The target is a bacterial DUF4242 domain-containing protein: MNLYAILRRDGFADGPTLEAAAARSTEVGNSMPDDVRWIRSYVLGEGSGALGTVCIYEASSEEAIRRHAEAADLPVSEIIPIQDTVVVRPDPA

The starting binder is a nanobody, numbered sequentially along its chain: QLQLVESGGGLVQAGGSMRLSCAASRNIGSIMDGWHRQAPGKQRELVAKIFVRTADVADSVKGRFTISRDNTKNTVYLQMNSLKVEDTAVYYCAALDGSSGKWYWGQGTQVTVSS

Folding the sequences together gives this model.
């Protein structure tokens, strides 16, 4: 599997909406473990007041990411293959 | 295996305060954390949950209980204030493990509120 960045811009109206989406994402991802594996997400404060995410997944293909998103009812703004990773510091606690 | 261990339970007088802790055996990226309780002869009920910065508590404990998370210690807390006899129960912590998609449960800690 390869690494992807998934942008979900303005995808969630509020925190409870994002919470429900995370639960669906986890349930669907558990049903297709050879196709997607959730690594981490950054939650974005959008200019609109909504929330977005940058989700980092391992996936078998871009098509697998779209199948997961459709099954979990997740917005997708963009899917970008991650070429390489540079880690200077671990994420803040 | 992810293990959750509750601590901080015991005997307390009505009107008192108590803080429960739930420590995870490793940092695996818990998506959601919560506290449930079960009184004798009752069904287990959700008391509090936390997702990222969003915390919510059951109506029966609103204004009295607070859930928080310390990611540096992989620990979730339940601060219980203005305790009532009705709060007497076994308290369980729970976490949704993002890597497995499974809910994990602690063994429970007894909280007894005396009048």
């Amino acid at each position: 599997m390869n690494l992807y960045a998934i942008l979900r811009r303005d995808g969630f109206a509020d925190g409870p909406t994002l919470e429900a989406a995370a639960a669906r994402s986890t349930e669907v991802g558990n049903s297709m473990p050879d196709d997607v594996r959730w690594i981490r997400s950054y939650v974005l404060g959008e200019g609109s007041g909504a929330l977005g995410t940058v989700c980092i997944y391992e996936a078998s293909s871009e098509e697998a990411i779209r199948r997961h998103a459709e099954a979990a009812d997740l917005p997708v703004s963009e899917i970008i293959p991650i070429q390489d990773t540079v880690v200077v510091r671990p994420d803040p606690a | 295996q992810l293990q959750l261990v509750e601590s901080g339970g015991g005997l307390v007088q009505a009107g008192g305060s108590m803080r429960l802790s739930c420590a995870a055996s490793r940092n695996i990226g818990s998506i959601m954390d919560g506290w449930h309780r079960q009184a004798p002869g009752k069904q287990r009920e959700l008391v509090a949950k936390i997702f990222v910065r969003t915390a919510d508590v059951a109506d029966s404990v609103k204004g009295r209980f607070t859930i928080s998370r310390d990611n540096t210690k992989n620990t979730v807390y339940l601060q219980m204030n203005s305790l009532k006899v009705e709060d007497t129960a076994v308290y369980y912590c729970a976490a949704l493990d993002g890597s497995s998609g499974k809910w994990y449960w602690g063994q429970g800690t007894q909280v007894t509120v005396s009048s």

Every structure and every effect on binding described here is a computer prediction, with no laboratory measurement behind it.

The first mutant is p.Phe51Arg/p.Asp97Ser. The binder's Phe51, in the CDR2 loop, rests against the target's helical residues Leu18, Glu19 and Ala22, while Asp97 in CDR3 has no steady partner. The double mutation compromises predicted affinity, so the starting design remains the current lead. The mutant cannot be placed reliably on the target. Losing the aromatic ring is a plausible cause, though the two edits cannot be separated.

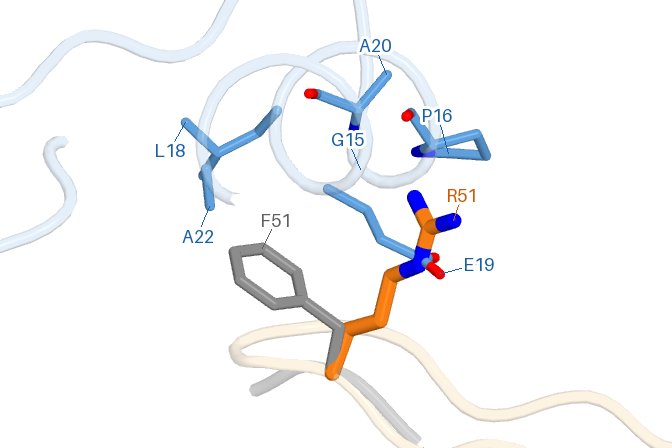
The p.Phe51Arg edit laid onto the earlier pose, with the old side chain gray, the new one orange, and target Gly15, Pro16, Leu18, Glu19, Ala20 and Ala22 blue. Each close-up shows one of several predicted models, with close polar atoms joined by dashes; the text counts only contacts that most of the models share.

The edit p.Gly101Arg changes a CDR3 glycine that grazes target Thr26 and Asn30. In this mutant, the modelled bond with the target is weaker than in the current lead. No convincing pose emerges, perhaps because a long side chain does not fit where glycine sits.

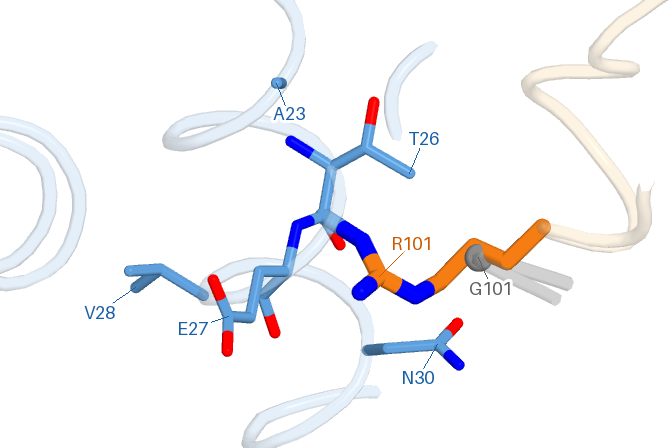
The p.Gly101Arg edit with target Ala23, Thr26, Glu27, Val28 and Asn30.

In CDR1, p.Met32Tyr replaces a methionine that lies against target Glu19 and Ala23. The computed verdict is reduced binding. The binder's position becomes uncertain, and a rigid ring may be unable to follow this helical surface as flexible methionine does.

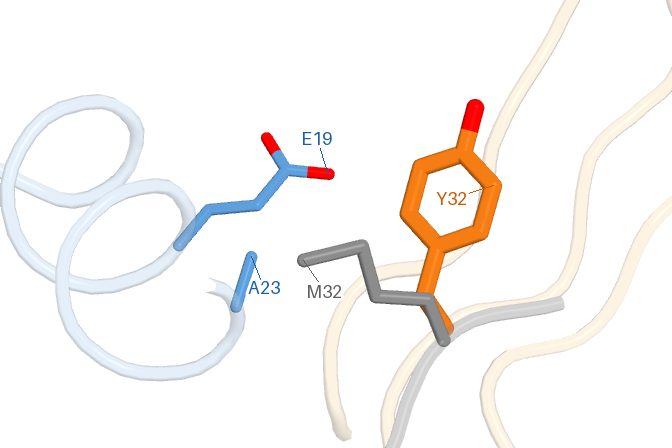
The p.Met32Tyr edit with target Glu19 and Ala23.

Next, p.Phe51Thr removes the ring that covers target Leu18, Glu19 and Ala22, this time as a single edit. According to the prediction, the mutant binds worse than the current lead. It has no dependable pose. Threonine is probably too small and polar to replace the ring's broad hydrophobic face.

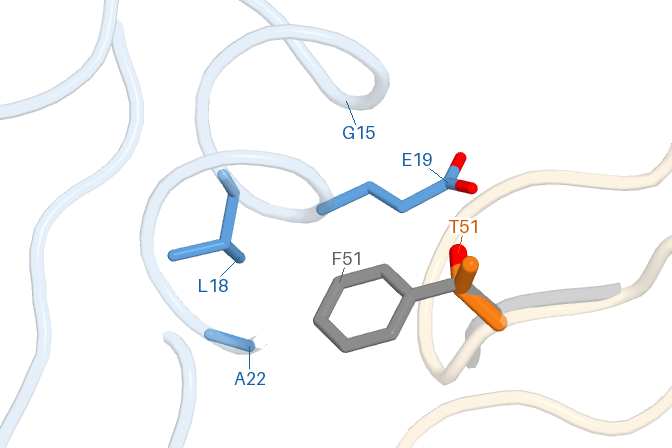
The p.Phe51Thr edit laid onto the earlier pose, with target Gly15, Leu18, Glu19 and Ala22.

The mutant p.Met32Asn/p.Ser100His changes both the methionine on target Glu19 and Ala23 and a CDR3 serine that brushes target Asn30. Its predicted binding underperforms the current lead. The complex is too uncertain to show new contacts. A short, polar asparagine may give up methionine's packing, but the histidine could also be responsible.

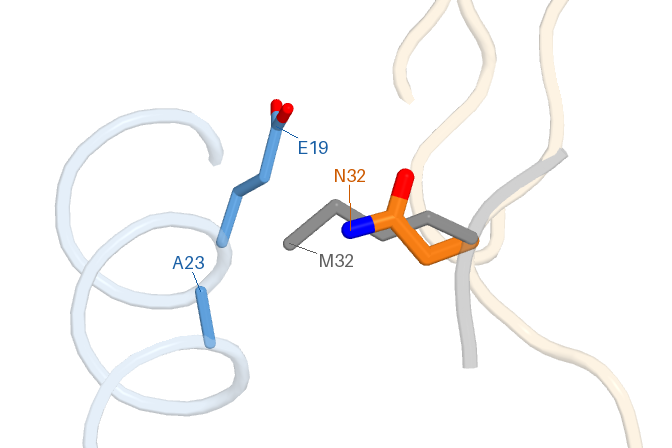
The p.Met32Asn edit laid onto the earlier pose, with target Glu19 and Ala23.

With p.Gly98Met, a side chain appears at a CDR3 position that only skims target Thr26. The edit is predicted to stabilize the complex, and this mutant becomes the current lead. Met98 settles against Trp38 on a target strand and makes a backbone hydrogen bond to target Asn30. Elsewhere, the binder's Met32 picks up target Ala22, and its Ile31 loses contact with Trp38. Methionine's sulfur and nonpolar chain pair well with aromatic rings, which likely explains the gain.

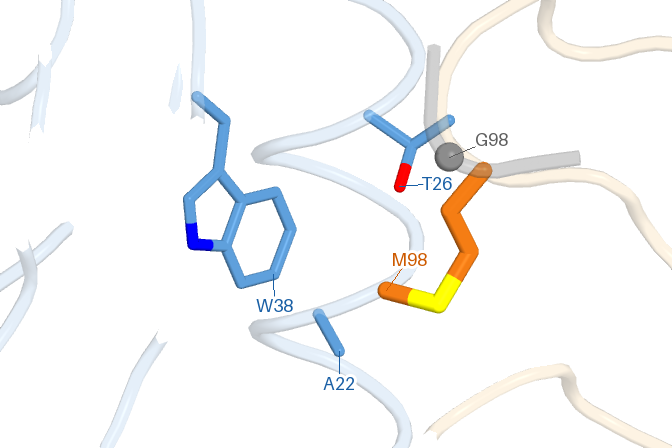
The p.Gly98Met edit with target Ala22, Thr26 and Trp38.

At the same position, p.Met98Thr replaces the residue that now reaches target Trp38 and hydrogen-bonds to Asn30. The mutation severely compromises predicted affinity. No trustworthy pose remains. Threonine presumably lacks the reach for the tryptophan, and its branch next to the backbone may restrict the loop.

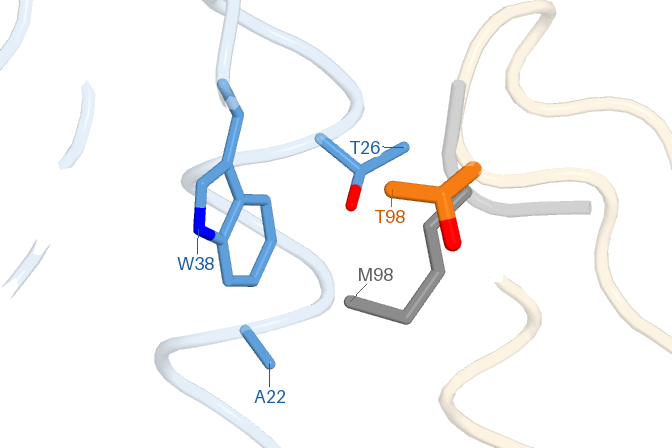
The p.Met98Thr edit with target Ala22, Thr26 and Trp38.

The edit p.Gly101Met puts methionine in place of the glycine lightly touching target Thr26 and Asn30. Here the modelled bond with the target is far weaker than in the current lead. As with arginine, the binder finds no clear placement. A charged and a nonpolar side chain have now both done poorly, which points to bulk as the problem.

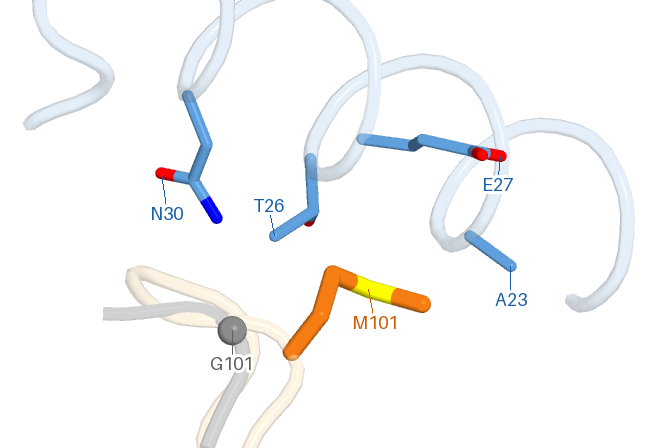
The p.Gly101Met edit with target Ala23, Thr26, Glu27 and Asn30.

The mutant p.Ser100Asp/p.Gly101Ser alters two neighbours with only glancing contacts, Ser100 with target Asn30 and Gly101 with target Thr26 and Asn30. The computed verdict is improved binding, and both edits join Met98 in the current lead. Asp100 still just brushes Asn30, whereas Ser101 forms a hydrogen bond to it. Meanwhile, the binder's Met32 loses its packing on target Glu19. A small hydroxyl side chain suits the asparagine's amide and may account for the improvement, but neither edit is tested alone.

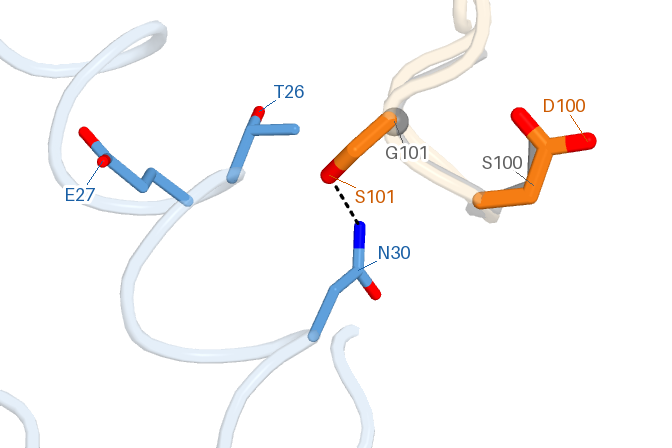
The p.Ser100Asp/p.Gly101Ser edits with target Thr26, Glu27 and Asn30.

Back in CDR1, p.Ile31Leu moves a methyl branch on a residue that has lost its hold on target Trp38 and has no other steady contact. According to the prediction, this mutant binds far better than the current lead, and it takes over that role. Leu31 has no steady target contact either, and the binder's Met32 stops packing on target Ala22. The contacts do not explain the gain, although an effect on loop shape is possible.

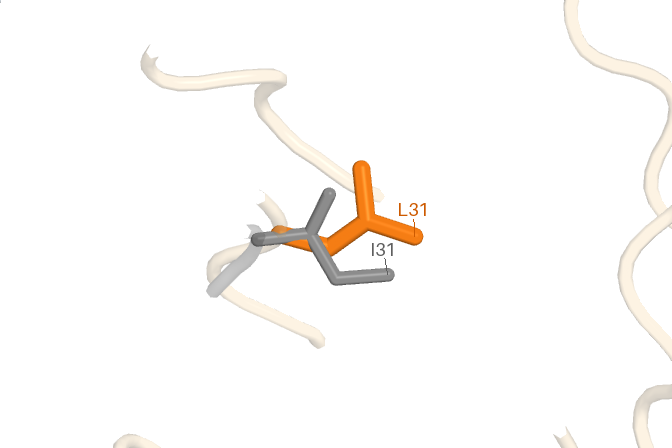
The p.Ile31Leu edit, with no target residue close enough to be drawn.

Next comes p.Met32Ser/p.Thr54Phe. In the current lead, Met32 again lies against both Glu19 and Ala23 of the target, and Thr54 in CDR2 sits on target Gly15 and Pro16. The mutant's predicted binding falls far short of the current lead. Ser32 hydrogen-bonds to Glu19, while Phe54 keeps Gly15 but trades Pro16 for the target's Leu51. The binder's Met98 gains target Ala22, and its backbone hydrogen bond moves from Asn30 to Thr26. This suggests a shifted interface whose new contacts do not repay the lost ones, and either edit could be the cause.

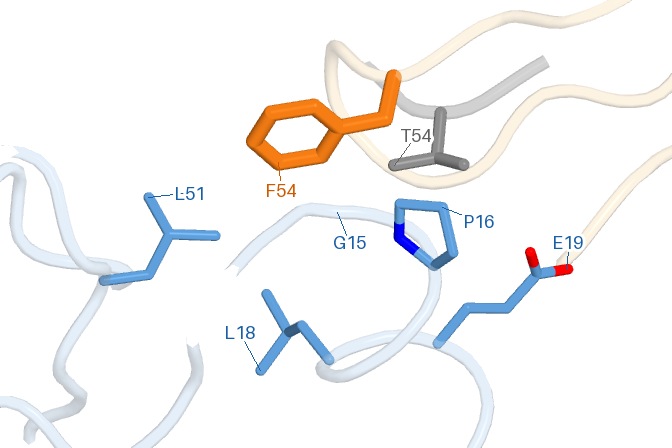
The p.Thr54Phe edit with target Gly15, Pro16, Leu18, Glu19 and Leu51.

The edit p.Asp100Leu swaps the acidic residue grazing target Asn30 for a hydrophobic one. It is predicted to destabilize the complex greatly. No reliable pose is found, and such a faint contact hardly explains so large a loss. Aspartate may support the CDR3 turn or favor exposure to water in a way leucine cannot.

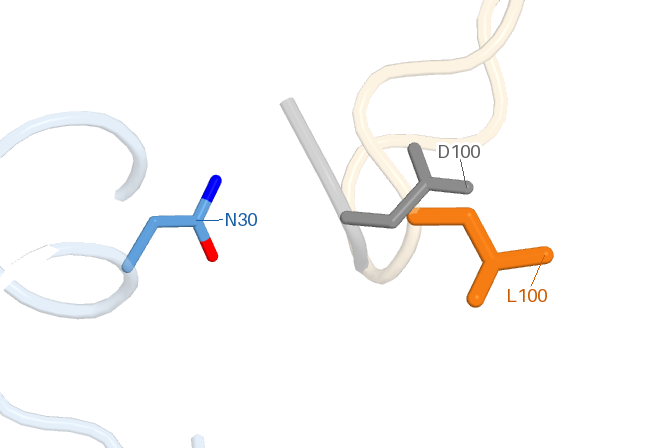
The p.Asp100Leu edit with target Asn30.

One position along, p.Ser101Asp replaces the serine hydrogen-bonded to target Asn30. The mutation compromises predicted affinity. Asp101 presses against target Thr26 and Asn30, but the hydrogen bond is gone. Aspartate is larger and cannot donate a hydrogen bond from its charged side chain, and it may also be repelled by nearby target Glu27.

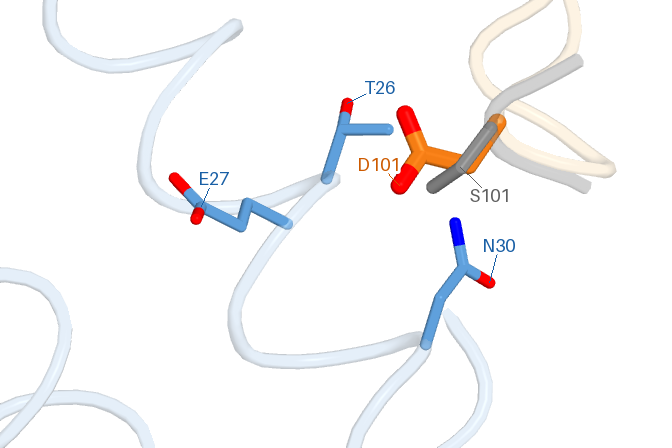
The p.Ser101Asp edit with target Thr26, Glu27 and Asn30.

With p.Met32Leu, another hydrophobic residue takes the place of the methionine spanning target Glu19 and Ala23. The modelled bond with the target is far weaker than in the current lead. Leu32 only grazes Glu19 and no longer meets Ala23. Hydrophobicity alone seems insufficient here, and methionine's long, unbranched shape probably matters.

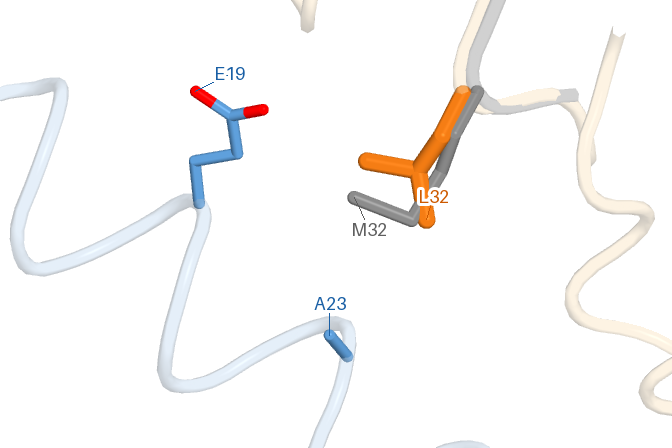
The p.Met32Leu edit with target Glu19 and Ala23.

The mutant p.Phe51Thr/p.Thr54Val changes two CDR2 residues, the ring on target Leu18, Glu19 and Ala22 and the threonine on target Gly15 and Pro16. The computed verdict is sharply reduced binding. The binder has no well-defined position. Since p.Phe51Thr is unfavorable by itself in the starting design, it likely contributes here, while valine's effect remains unknown.

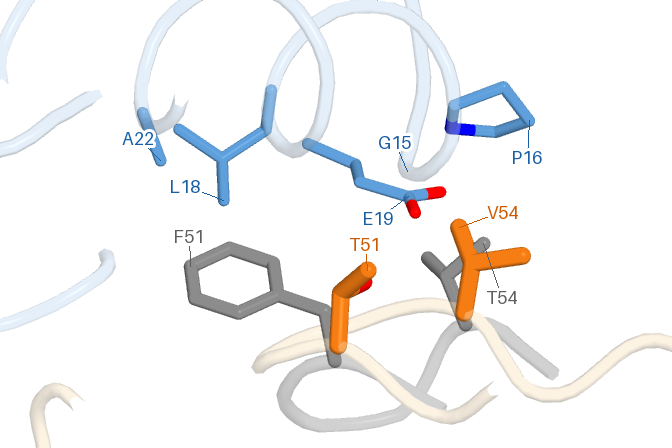
The p.Phe51Thr/p.Thr54Val edits laid onto the earlier pose, with target Gly15, Pro16, Leu18, Glu19 and Ala22.

The edit p.Phe51Leu exchanges that same ring on target Leu18, Glu19 and Ala22 for an aliphatic side chain. According to the prediction, the mutant binds far worse than the current lead. It yields no credible pose. Leucine keeps the hydrophobic character, so the position appears to depend on phenylalanine's size and flat face.

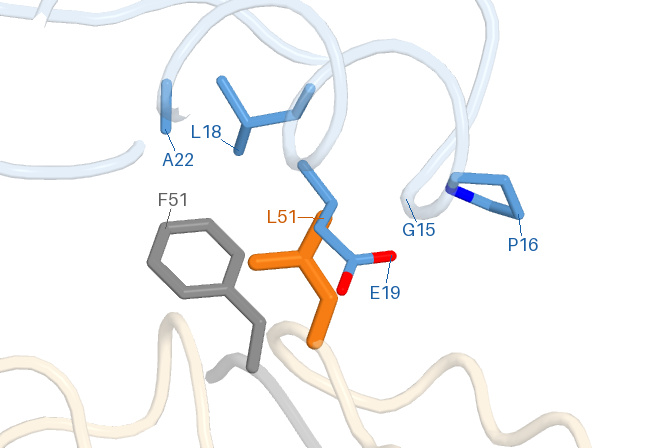
The p.Phe51Leu edit with target Gly15, Pro16, Leu18, Glu19 and Ala22.

The best design overall is p.Ile31Leu/p.Gly98Met/p.Ser100Asp/p.Gly101Ser, which has a confidently modelled interface and is predicted to bind far better than the starting nanobody. Its sequence is: QLQLVESGGGLVQAGGSMRLSCAASRNIGSLMDGWHRQAPGKQRELVAKIFVRTADVADSVKGRFTISRDNTKNTVYLQMNSLKVEDTAVYYCAALDMSDSKWYWGQGTQVTVSS

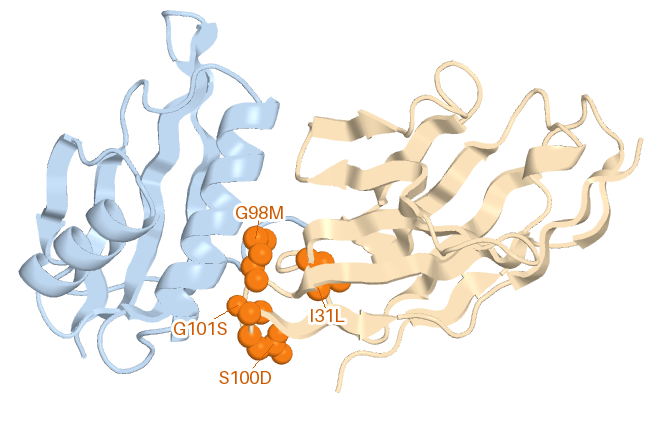
The whole final complex, with the target pale blue, the binder pale orange and the side chains that differ from the start as orange spheres.

Against this target, the predictions favor a binder that packs closely along the helical surface from Gly15 to Asn30 and reaches across to Trp38. In CDR2, that means an aromatic Phe51 on target Leu18, Glu19 and Ala22. Beside it, the binder's Lys49 forms a salt bridge with Glu19 and its Thr54 rests on Gly15 and Pro16, though Lys49 is never varied and Thr54 never varied alone. In CDR1, the preference is for a long, flexible Met32 on target Glu19 and Ala23, and for leucine at position 31 despite its lack of steady contact.

In CDR3, the predictions favor Met98, which lies against target Thr26 and Trp38 and makes a backbone hydrogen bond to Asn30. They also favor the small, polar pair Asp100 and Ser101, with the serine hydrogen-bonded to the same asparagine. The changes to avoid in the binder are removing the ring at 51, replacing methionine with a shorter or aromatic residue at 32 or with threonine at 98, putting leucine at 100, and adding bulk or negative charge at 101.